The target was a DUF5611 family protein from a Thermoplasmatota archaeon, possibly a single domain of it: MGKQRYDVKRGHFENIEGEKLKELMDETFHEVKEEEEKLIVDKDGAISHLEVWTEGRTGLWIDLEMNKDVGDDVAMETISKWNDFLEEATGFTAKERKKRAKKNAKEEG

The starting nanobody, numbered sequentially along its chain, was: QVQLQESGGGLVQAGGSLRLSCAVSGSLFSSNPVGWYRQAPGKQREFVASIRSSGRTYYRDSVKGRFTISRDNAKNTVYLQMNSLKPEDTAVYYCNARELLVGPDLTLKFYWGQGTQVTVSS

This is the structural model for those sequences.
Amino acid sequence: MGKQRYDVKRGHFENIEGEKLKELMDETFHEVKEEEEKLIVDKDGAISHLEVWTEGRTGLWIDLEMNKDVGDDVAMETISKWNDFLEEATGFTAKERKKRAKKNAKEEG
Amino acid sequence: QVQLQESGGGLVQAGGSLRLSCAVSGSLFSSNPVGWYRQAPGKQREFVASIRSSGRTYYRDSVKGRFTISRDNAKNTVYLQMNSLKPEDTAVYYCNARELLVGPDLTLKFYWGQGTQVTVSS
Repeated sequence: MGKQRYDVKRGHFENIEGEKLKELMDETFHEVKEEEEKLIVDKDGAISHLEVWTEGRTGLWIDLEMNKDVGDDVAMETISKWNDFLEEATGFTAKERKKRAKKNAKEEG
Repeated sequence: QVQLQESGGGLVQAGGSLRLSCAVSGSLFSSNPVGWYRQAPGKQREFVASIRSSGRTYYRDSVKGRFTISRDNAKNTVYLQMNSLKPEDTAVYYCNARELLVGPDLTLKFYWGQGTQVTVSS
């Protein structure tokens, strides 16, 4: 896995500004740590390592490592939490995030 | 494109043994759990056994001690050794792989073989 940047919806950054992103992560994941402007989770369900940080008011960077060897129920629960977290953090639905990722890939290519 | 192919099913008397094989595409085999499910007529598909890429194994309680799942990394193949077979083990046995995909979102993708019939006569 590597780093991915997600767009943050216009006007949404105030919902993750300051301590609010950590509060959201604390509601979602276990034992969230903060180091050098990154929020870190070292193990939660199928997540083996997670780093989250903002880029200005428009970007959310994620460095995610997955443990694929977990059981199906653990994987499904992790996926549900993750996709909900991304919607709350970015302000975009899953469909919108997929569309924007495709657009951003074309502009980089 | 066939990504999982079962073989080794057949007819056996109660108390007998069979070994099922599942040939798995290399990309699925190396990083994903592979396992076996079974479905008897009129019943829901049920879990039988799985093996992780790490080698860790899991079994349905009713088959523990009788069935053994294993993997051969050189052949990209998963085996189910079925001993002390009972009539209630009669079913179509399906090989299964589960892939956790990382993209804009996380998703699961399930791969199924076509199945192999196991019939255990009294």

All structures and binding effects here were computed rather than measured, so treat them as predictions, however believable they look.

The first mutant had glycine in place of Pro104 in the nanobody's CDR3, and predicted affinity fell. The proline had rested against the target's Lys98 and Ala101, with its backbone hydrogen-bonded to target Tyr6. The mutant could not be placed reliably on the target. Losing the ring probably cost both packing and loop rigidity, and the starting sequence remained the current lead.

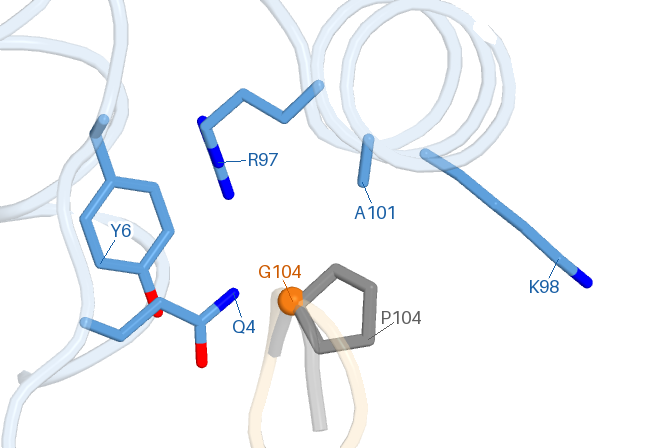
Glycine (orange) in place of Pro104 (gray), with target residues in blue, including Tyr6, Lys98 and Ala101. Here and below, any dashes link polar atoms that lie close in one sampled model; the description keeps to bonds found in a majority of the models.

Glutamine in place of Pro33, in CDR1, left predicted binding about the same. Proline had only grazed the target's Lys68 and Asp69, whereas glutamine reached target Asp72 with a hydrogen bond. That bond may merely have replaced one to water, and the mutation was not kept.

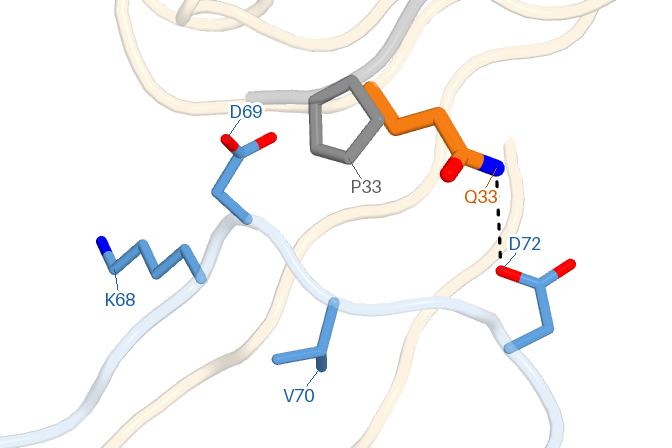
Glutamine in place of Pro33, with target Lys68, Asp69, Val70 and Asp72.

With glycine in place of Ser31, also in CDR1, the ranking hardly moved. Both residues just brushed target Lys68, suggesting that the serine hydroxyl contributed little.

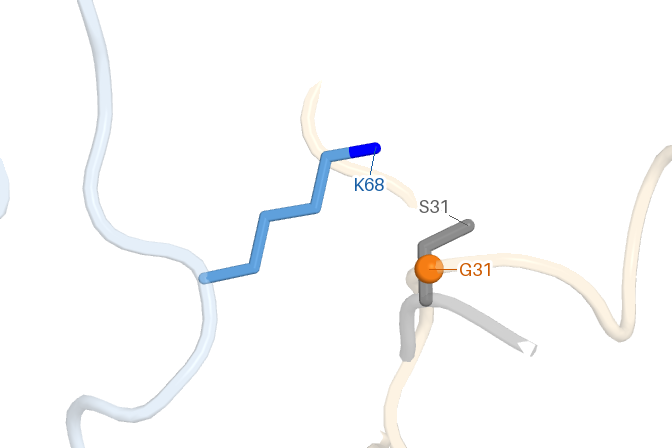
Glycine in place of Ser31, with target Lys68.

Tyrosine in place of Phe110, in CDR3, made no appreciable difference to predicted affinity. Phenylalanine had packed against target Met76, while tyrosine hydrogen-bonded to target Asp72 instead. Elsewhere, binder Val102 picked up target Met66 and binder Leu108 lost target Ala75. The exchanges apparently balanced, and the current lead stood.

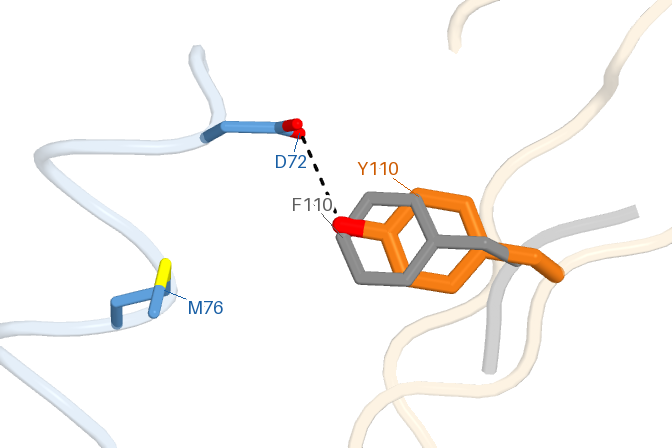
Tyrosine in place of Phe110, with target Asp72 and Met76.

The next mutant combined valine in place of Gly103 with glycine in place of Pro104, and it ranked far worse. Gly103 had only skimmed the target's Gln4 and Tyr6, next to the proline's firmer contacts, and the mutant had no dependable binding pose. Since removing the proline alone had done less damage, the branched valine may have added strain to this CDR3 turn, though it was not tested separately.

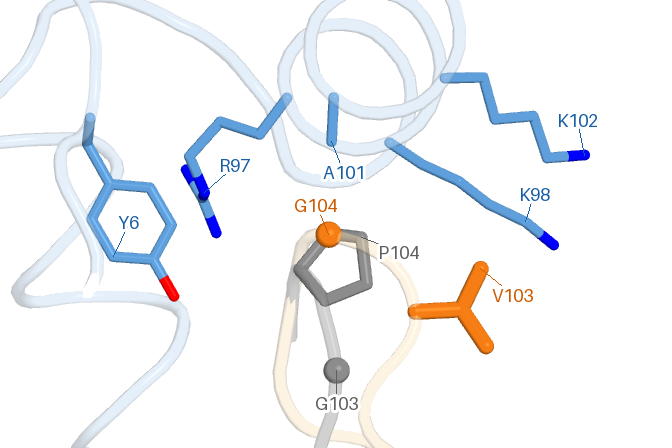
Valine in place of Gly103 and glycine in place of Pro104, with target residues including Tyr6, Arg97, Lys98 and Ala101.

Asparagine in place of Ser31 was predicted to bind about as well as the current lead. Like serine, this small polar residue made only glancing contact with target Lys68.

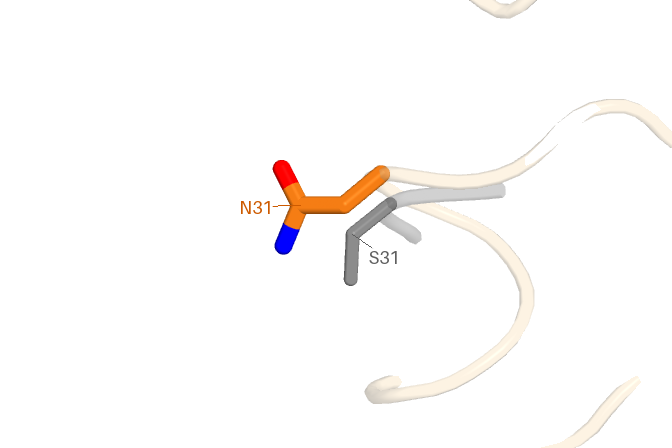
Asparagine in place of Ser31, with no target residue near enough to be drawn.

Phenylalanine in place of Leu108, together with valine in place of Phe110, was predicted to diminish binding sharply. These CDR3 residues had covered one face of a target helix, leucine lying on Ala75, Met76 and Ile79, and phenylalanine on Met76. No trustworthy pose emerged for the mutant. Crowding at 108 or lost coverage at 110 could have been responsible, but the pair could not be disentangled.

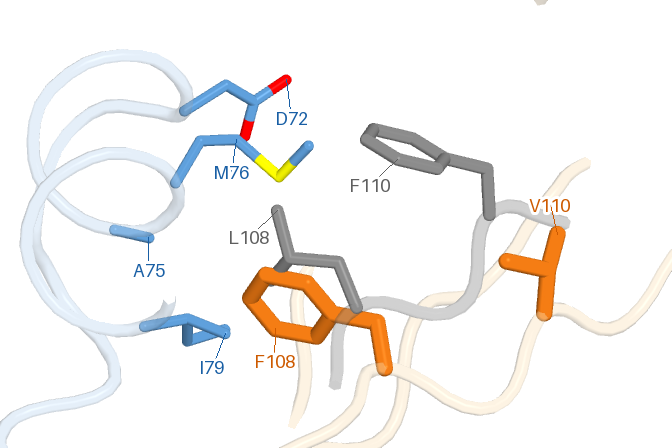
Phenylalanine in place of Leu108 and valine in place of Phe110, with target Asp72, Ala75, Met76 and Ile79.

Another mutant carried lysine in place of Ser54 in CDR2 and aspartate in place of Gly103 in CDR3, and it ranked level with the current lead. Serine had hydrogen-bonded to target Asp69 through both backbone and side chain, but lysine scarcely reached that residue despite its complementary charge. Asp103 found no lasting partner. Binder Leu106 gained packing on target Thr78, while binder Leu108 lost target Met76. These contacts did not clearly explain why the missing hydrogen bonds cost so little, and neither mutation was retained.

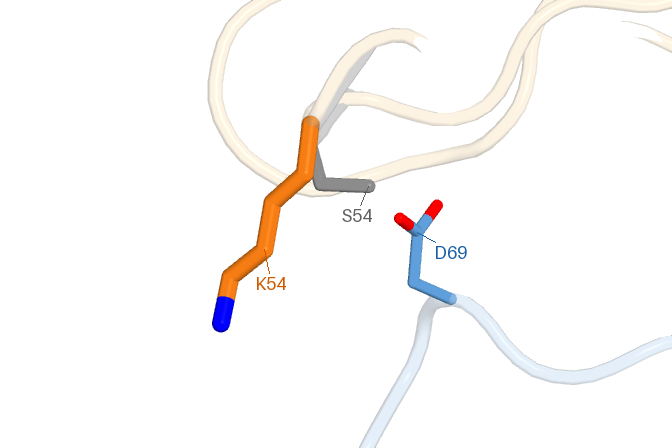
Lysine in place of Ser54, with target Asp69.

Predicted affinity held steady with tyrosine in place of Arg98, in CDR3. Arginine had formed a salt bridge with target Asp72 and hydrogen bonds to the backbone of target Lys68 and Val70. Tyrosine packed against Asp72 and hydrogen-bonded to it. Meanwhile, binder Arg52 took over the salt bridge and the bond to the Lys68 backbone, and binder Asn32 also bonded to Lys68. This compensation probably masked the loss, and Arg98 stayed.

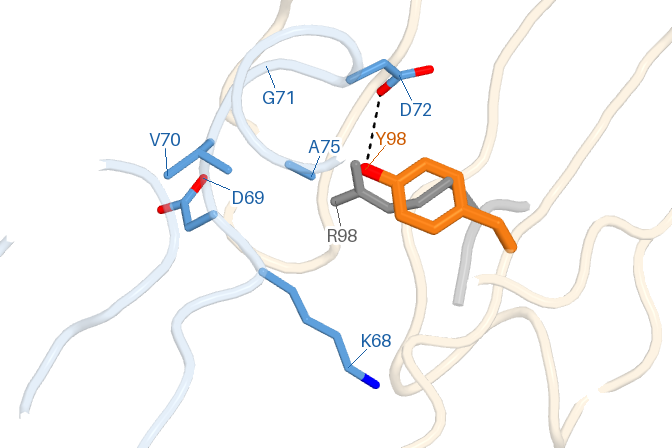
Tyrosine in place of Arg98, with target residues including Lys68, Val70 and Asp72.

Glycine in place of Leu108 left the modelled interface neither better nor worse. The leucine's packing on target Ala75, Met76 and Ile79 dwindled to a faint contact with Ile79. Binder Arg98 now touched Ala75, and binder Pro104 moved its backbone hydrogen bond from target Tyr6 to target Arg97. Despite its contacts, the leucine appeared dispensable, although the current lead was unchanged.

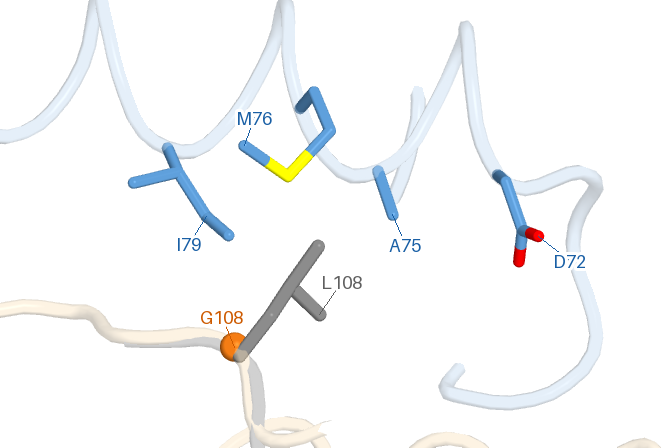
Glycine in place of Leu108, with target Asp72, Ala75, Met76 and Ile79.

With arginine in place of Ser31, the nanobody was predicted to bind more weakly. Serine had sat at the fringe of target Lys68, and the mutant's position on the target was uncertain. As glycine and asparagine had been tolerated, a long positive side chain near that lysine was a plausible cause. The mutation was dropped.

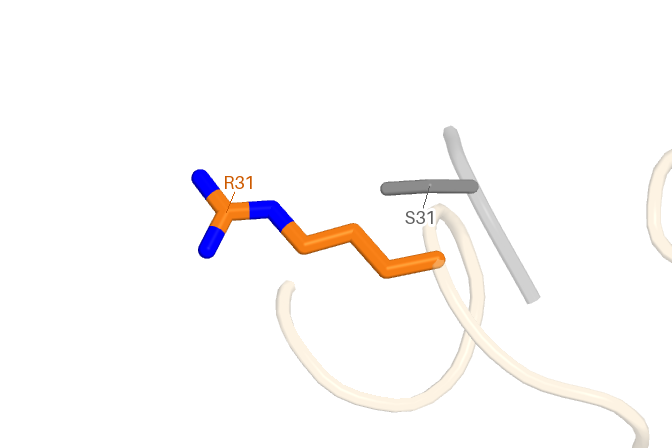
Arginine in place of Ser31, with no target residue near enough to be drawn.

Leucine in place of Arg52, in CDR2, was predicted to boost binding. Arginine had leaned on target Asp69 without forming a salt bridge, while leucine packed against both Asp69 and Val70. Binder Tyr58 also settled onto target Gly71 and binder Val102 onto target Met66, though some contacts went, including the bond from binder Arg98 to the target Lys68 backbone. A compact nonpolar side chain seemed to suit this target loop better than an unpaired charge. This mutant became the current lead.

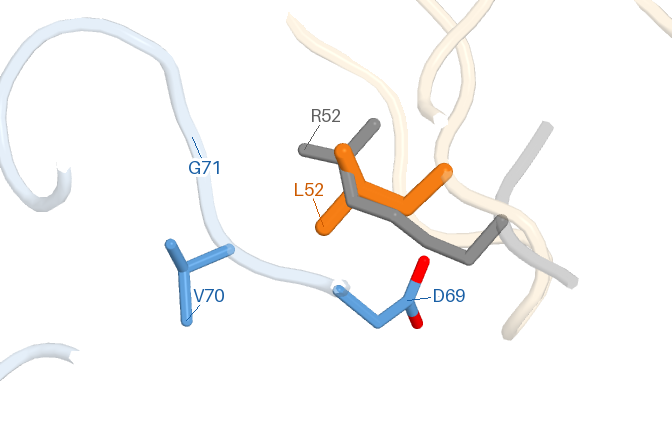
Leucine in place of Arg52, with target Asp69, Val70 and Gly71.

On the Leu52 background, asparagine in place of Ser31 again had no clear effect on predicted affinity. Either residue merely grazed target Lys68, and serine was retained.

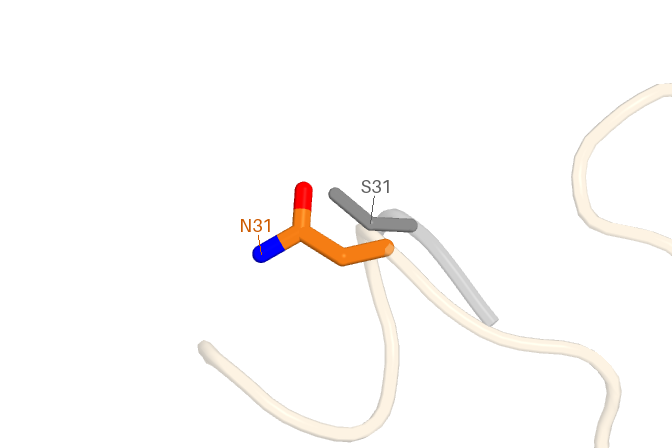
Asparagine in place of Ser31, with no target residue within drawing range.

Aspartate in place of Glu99 came paired with phenylalanine in place of Leu100, both in CDR3, and the modelled interface improved. Glutamate had made no consistent target contact, but the shorter aspartate lay against target Lys68 and formed a salt bridge with it. Phenylalanine kept the leucine's contacts with target Met66, Lys68 and Ile79 and extended to Ala46 and Ala75. Further along the loop, binder Gly103 took over the backbone bond to target Tyr6 as Pro104 switched to target Arg97. Better charge pairing, fuller hydrophobic packing or both could explain the gain, and both mutations joined the current lead.

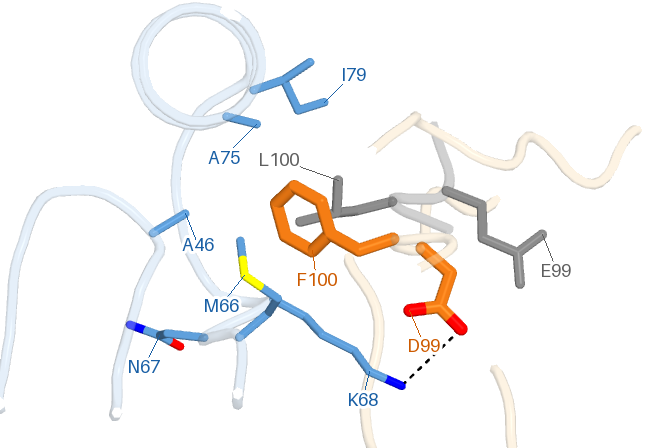
Aspartate in place of Glu99 and phenylalanine in place of Leu100, with target residues including Ala46, Met66, Lys68, Ala75 and Ile79.

A mutant with leucine in place of Pro104 ranked worse. Proline had packed on the target's Arg97 and Lys98, with a backbone bond to Arg97. Leucine packed on target Lys98 and Ala101 and bonded to Tyr6 instead, while binder Asp105 lost target Ala94. With both glycine and leucine falling short, the proline's constraint on the backbone probably mattered more than nonpolar bulk, and it was kept.

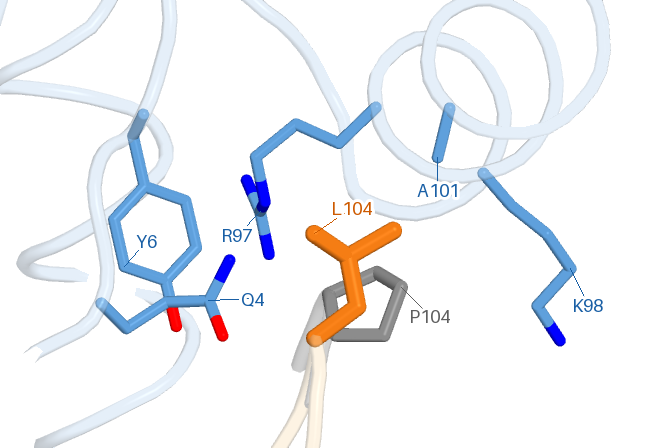
Leucine in place of Pro104, with target residues including Tyr6, Arg97, Lys98 and Ala101.

With asparagine in place of Leu108, predicted affinity rose. Leucine had been touching target Met76 and Ile79, and asparagine kept only Ile79. Binder Arg98 gained packing on target Ala75, and binder Pro104 on target Ala101. Asparagine made no new hydrogen bond to the target, so its own contacts did not explain the result. Together with the neutral glycine, it suggested that this position did not need a large hydrophobic residue. The mutation was carried forward.

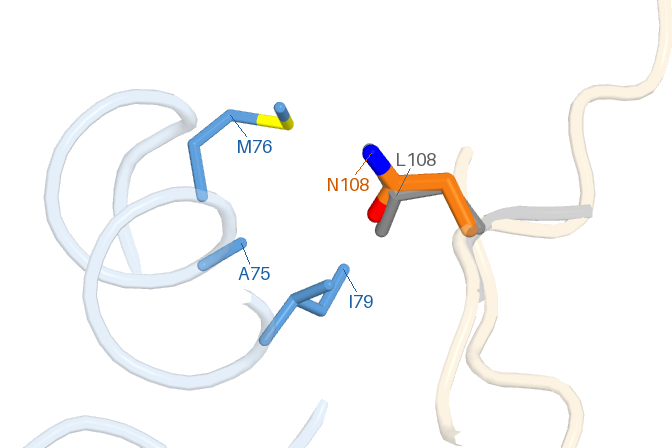
Asparagine in place of Leu108, with target Ala75, Met76 and Ile79.

That mutant was the best overall, carrying Leu52, Asp99, Phe100 and Asn108. It ranked far better than the starting nanobody, though its predicted interface was only moderately certain.

Its sequence was: QVQLQESGGGLVQAGGSLRLSCAVSGSLFSSNPVGWYRQAPGKQREFVASILSSGRTYYRDSVKGRFTISRDNAKNTVYLQMNSLKPEDTAVYYCNARDFLVGPDLTNKFYWGQGTQVTVSS

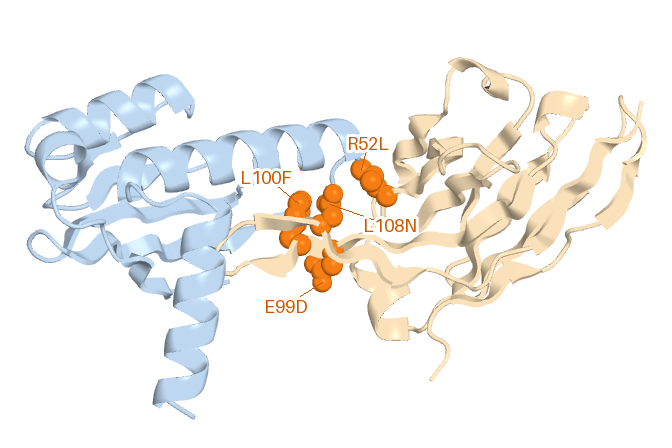
The final complex, with the target in pale blue, the nanobody in pale orange and the mutated side chains as orange spheres.

Overall, the predictions favored a CDR3 that filled the target's hydrophobic patch around Met66 and Ile79. Binder Phe100 did so with an aromatic ring, while binder Leu106, which was never varied, also reached target Trp82 and bonded to Asn83 through its backbone. Between them, proline at 104 was preferred against the target helix bearing Arg97, Lys98 and Ala101, with binder Asp105 pairing with Lys98 in the final model.

Along the target loop from Lys68 to Asp72, the favored design placed charges where they had partners: binder Asp99 at Lys68 and binder Arg98 at Asp72. Binder Ser53 and Ser54 hydrogen-bonded to target Asp69, and framework Tyr37 to target Asp72, although positions 54 and 98 had tolerated replacement. Binder position 52 did better with leucine against target Val70, and position 108 with a modest polar residue beside target Ile79.

The predictions argued against replacing the binder's Pro104, especially with glycine next to valine at 103, against arginine at 31, and against combining phenylalanine at 108 with valine at 110. Extra hydrogen bonds to target Asp72 from binder positions 33 or 110 brought no predicted benefit.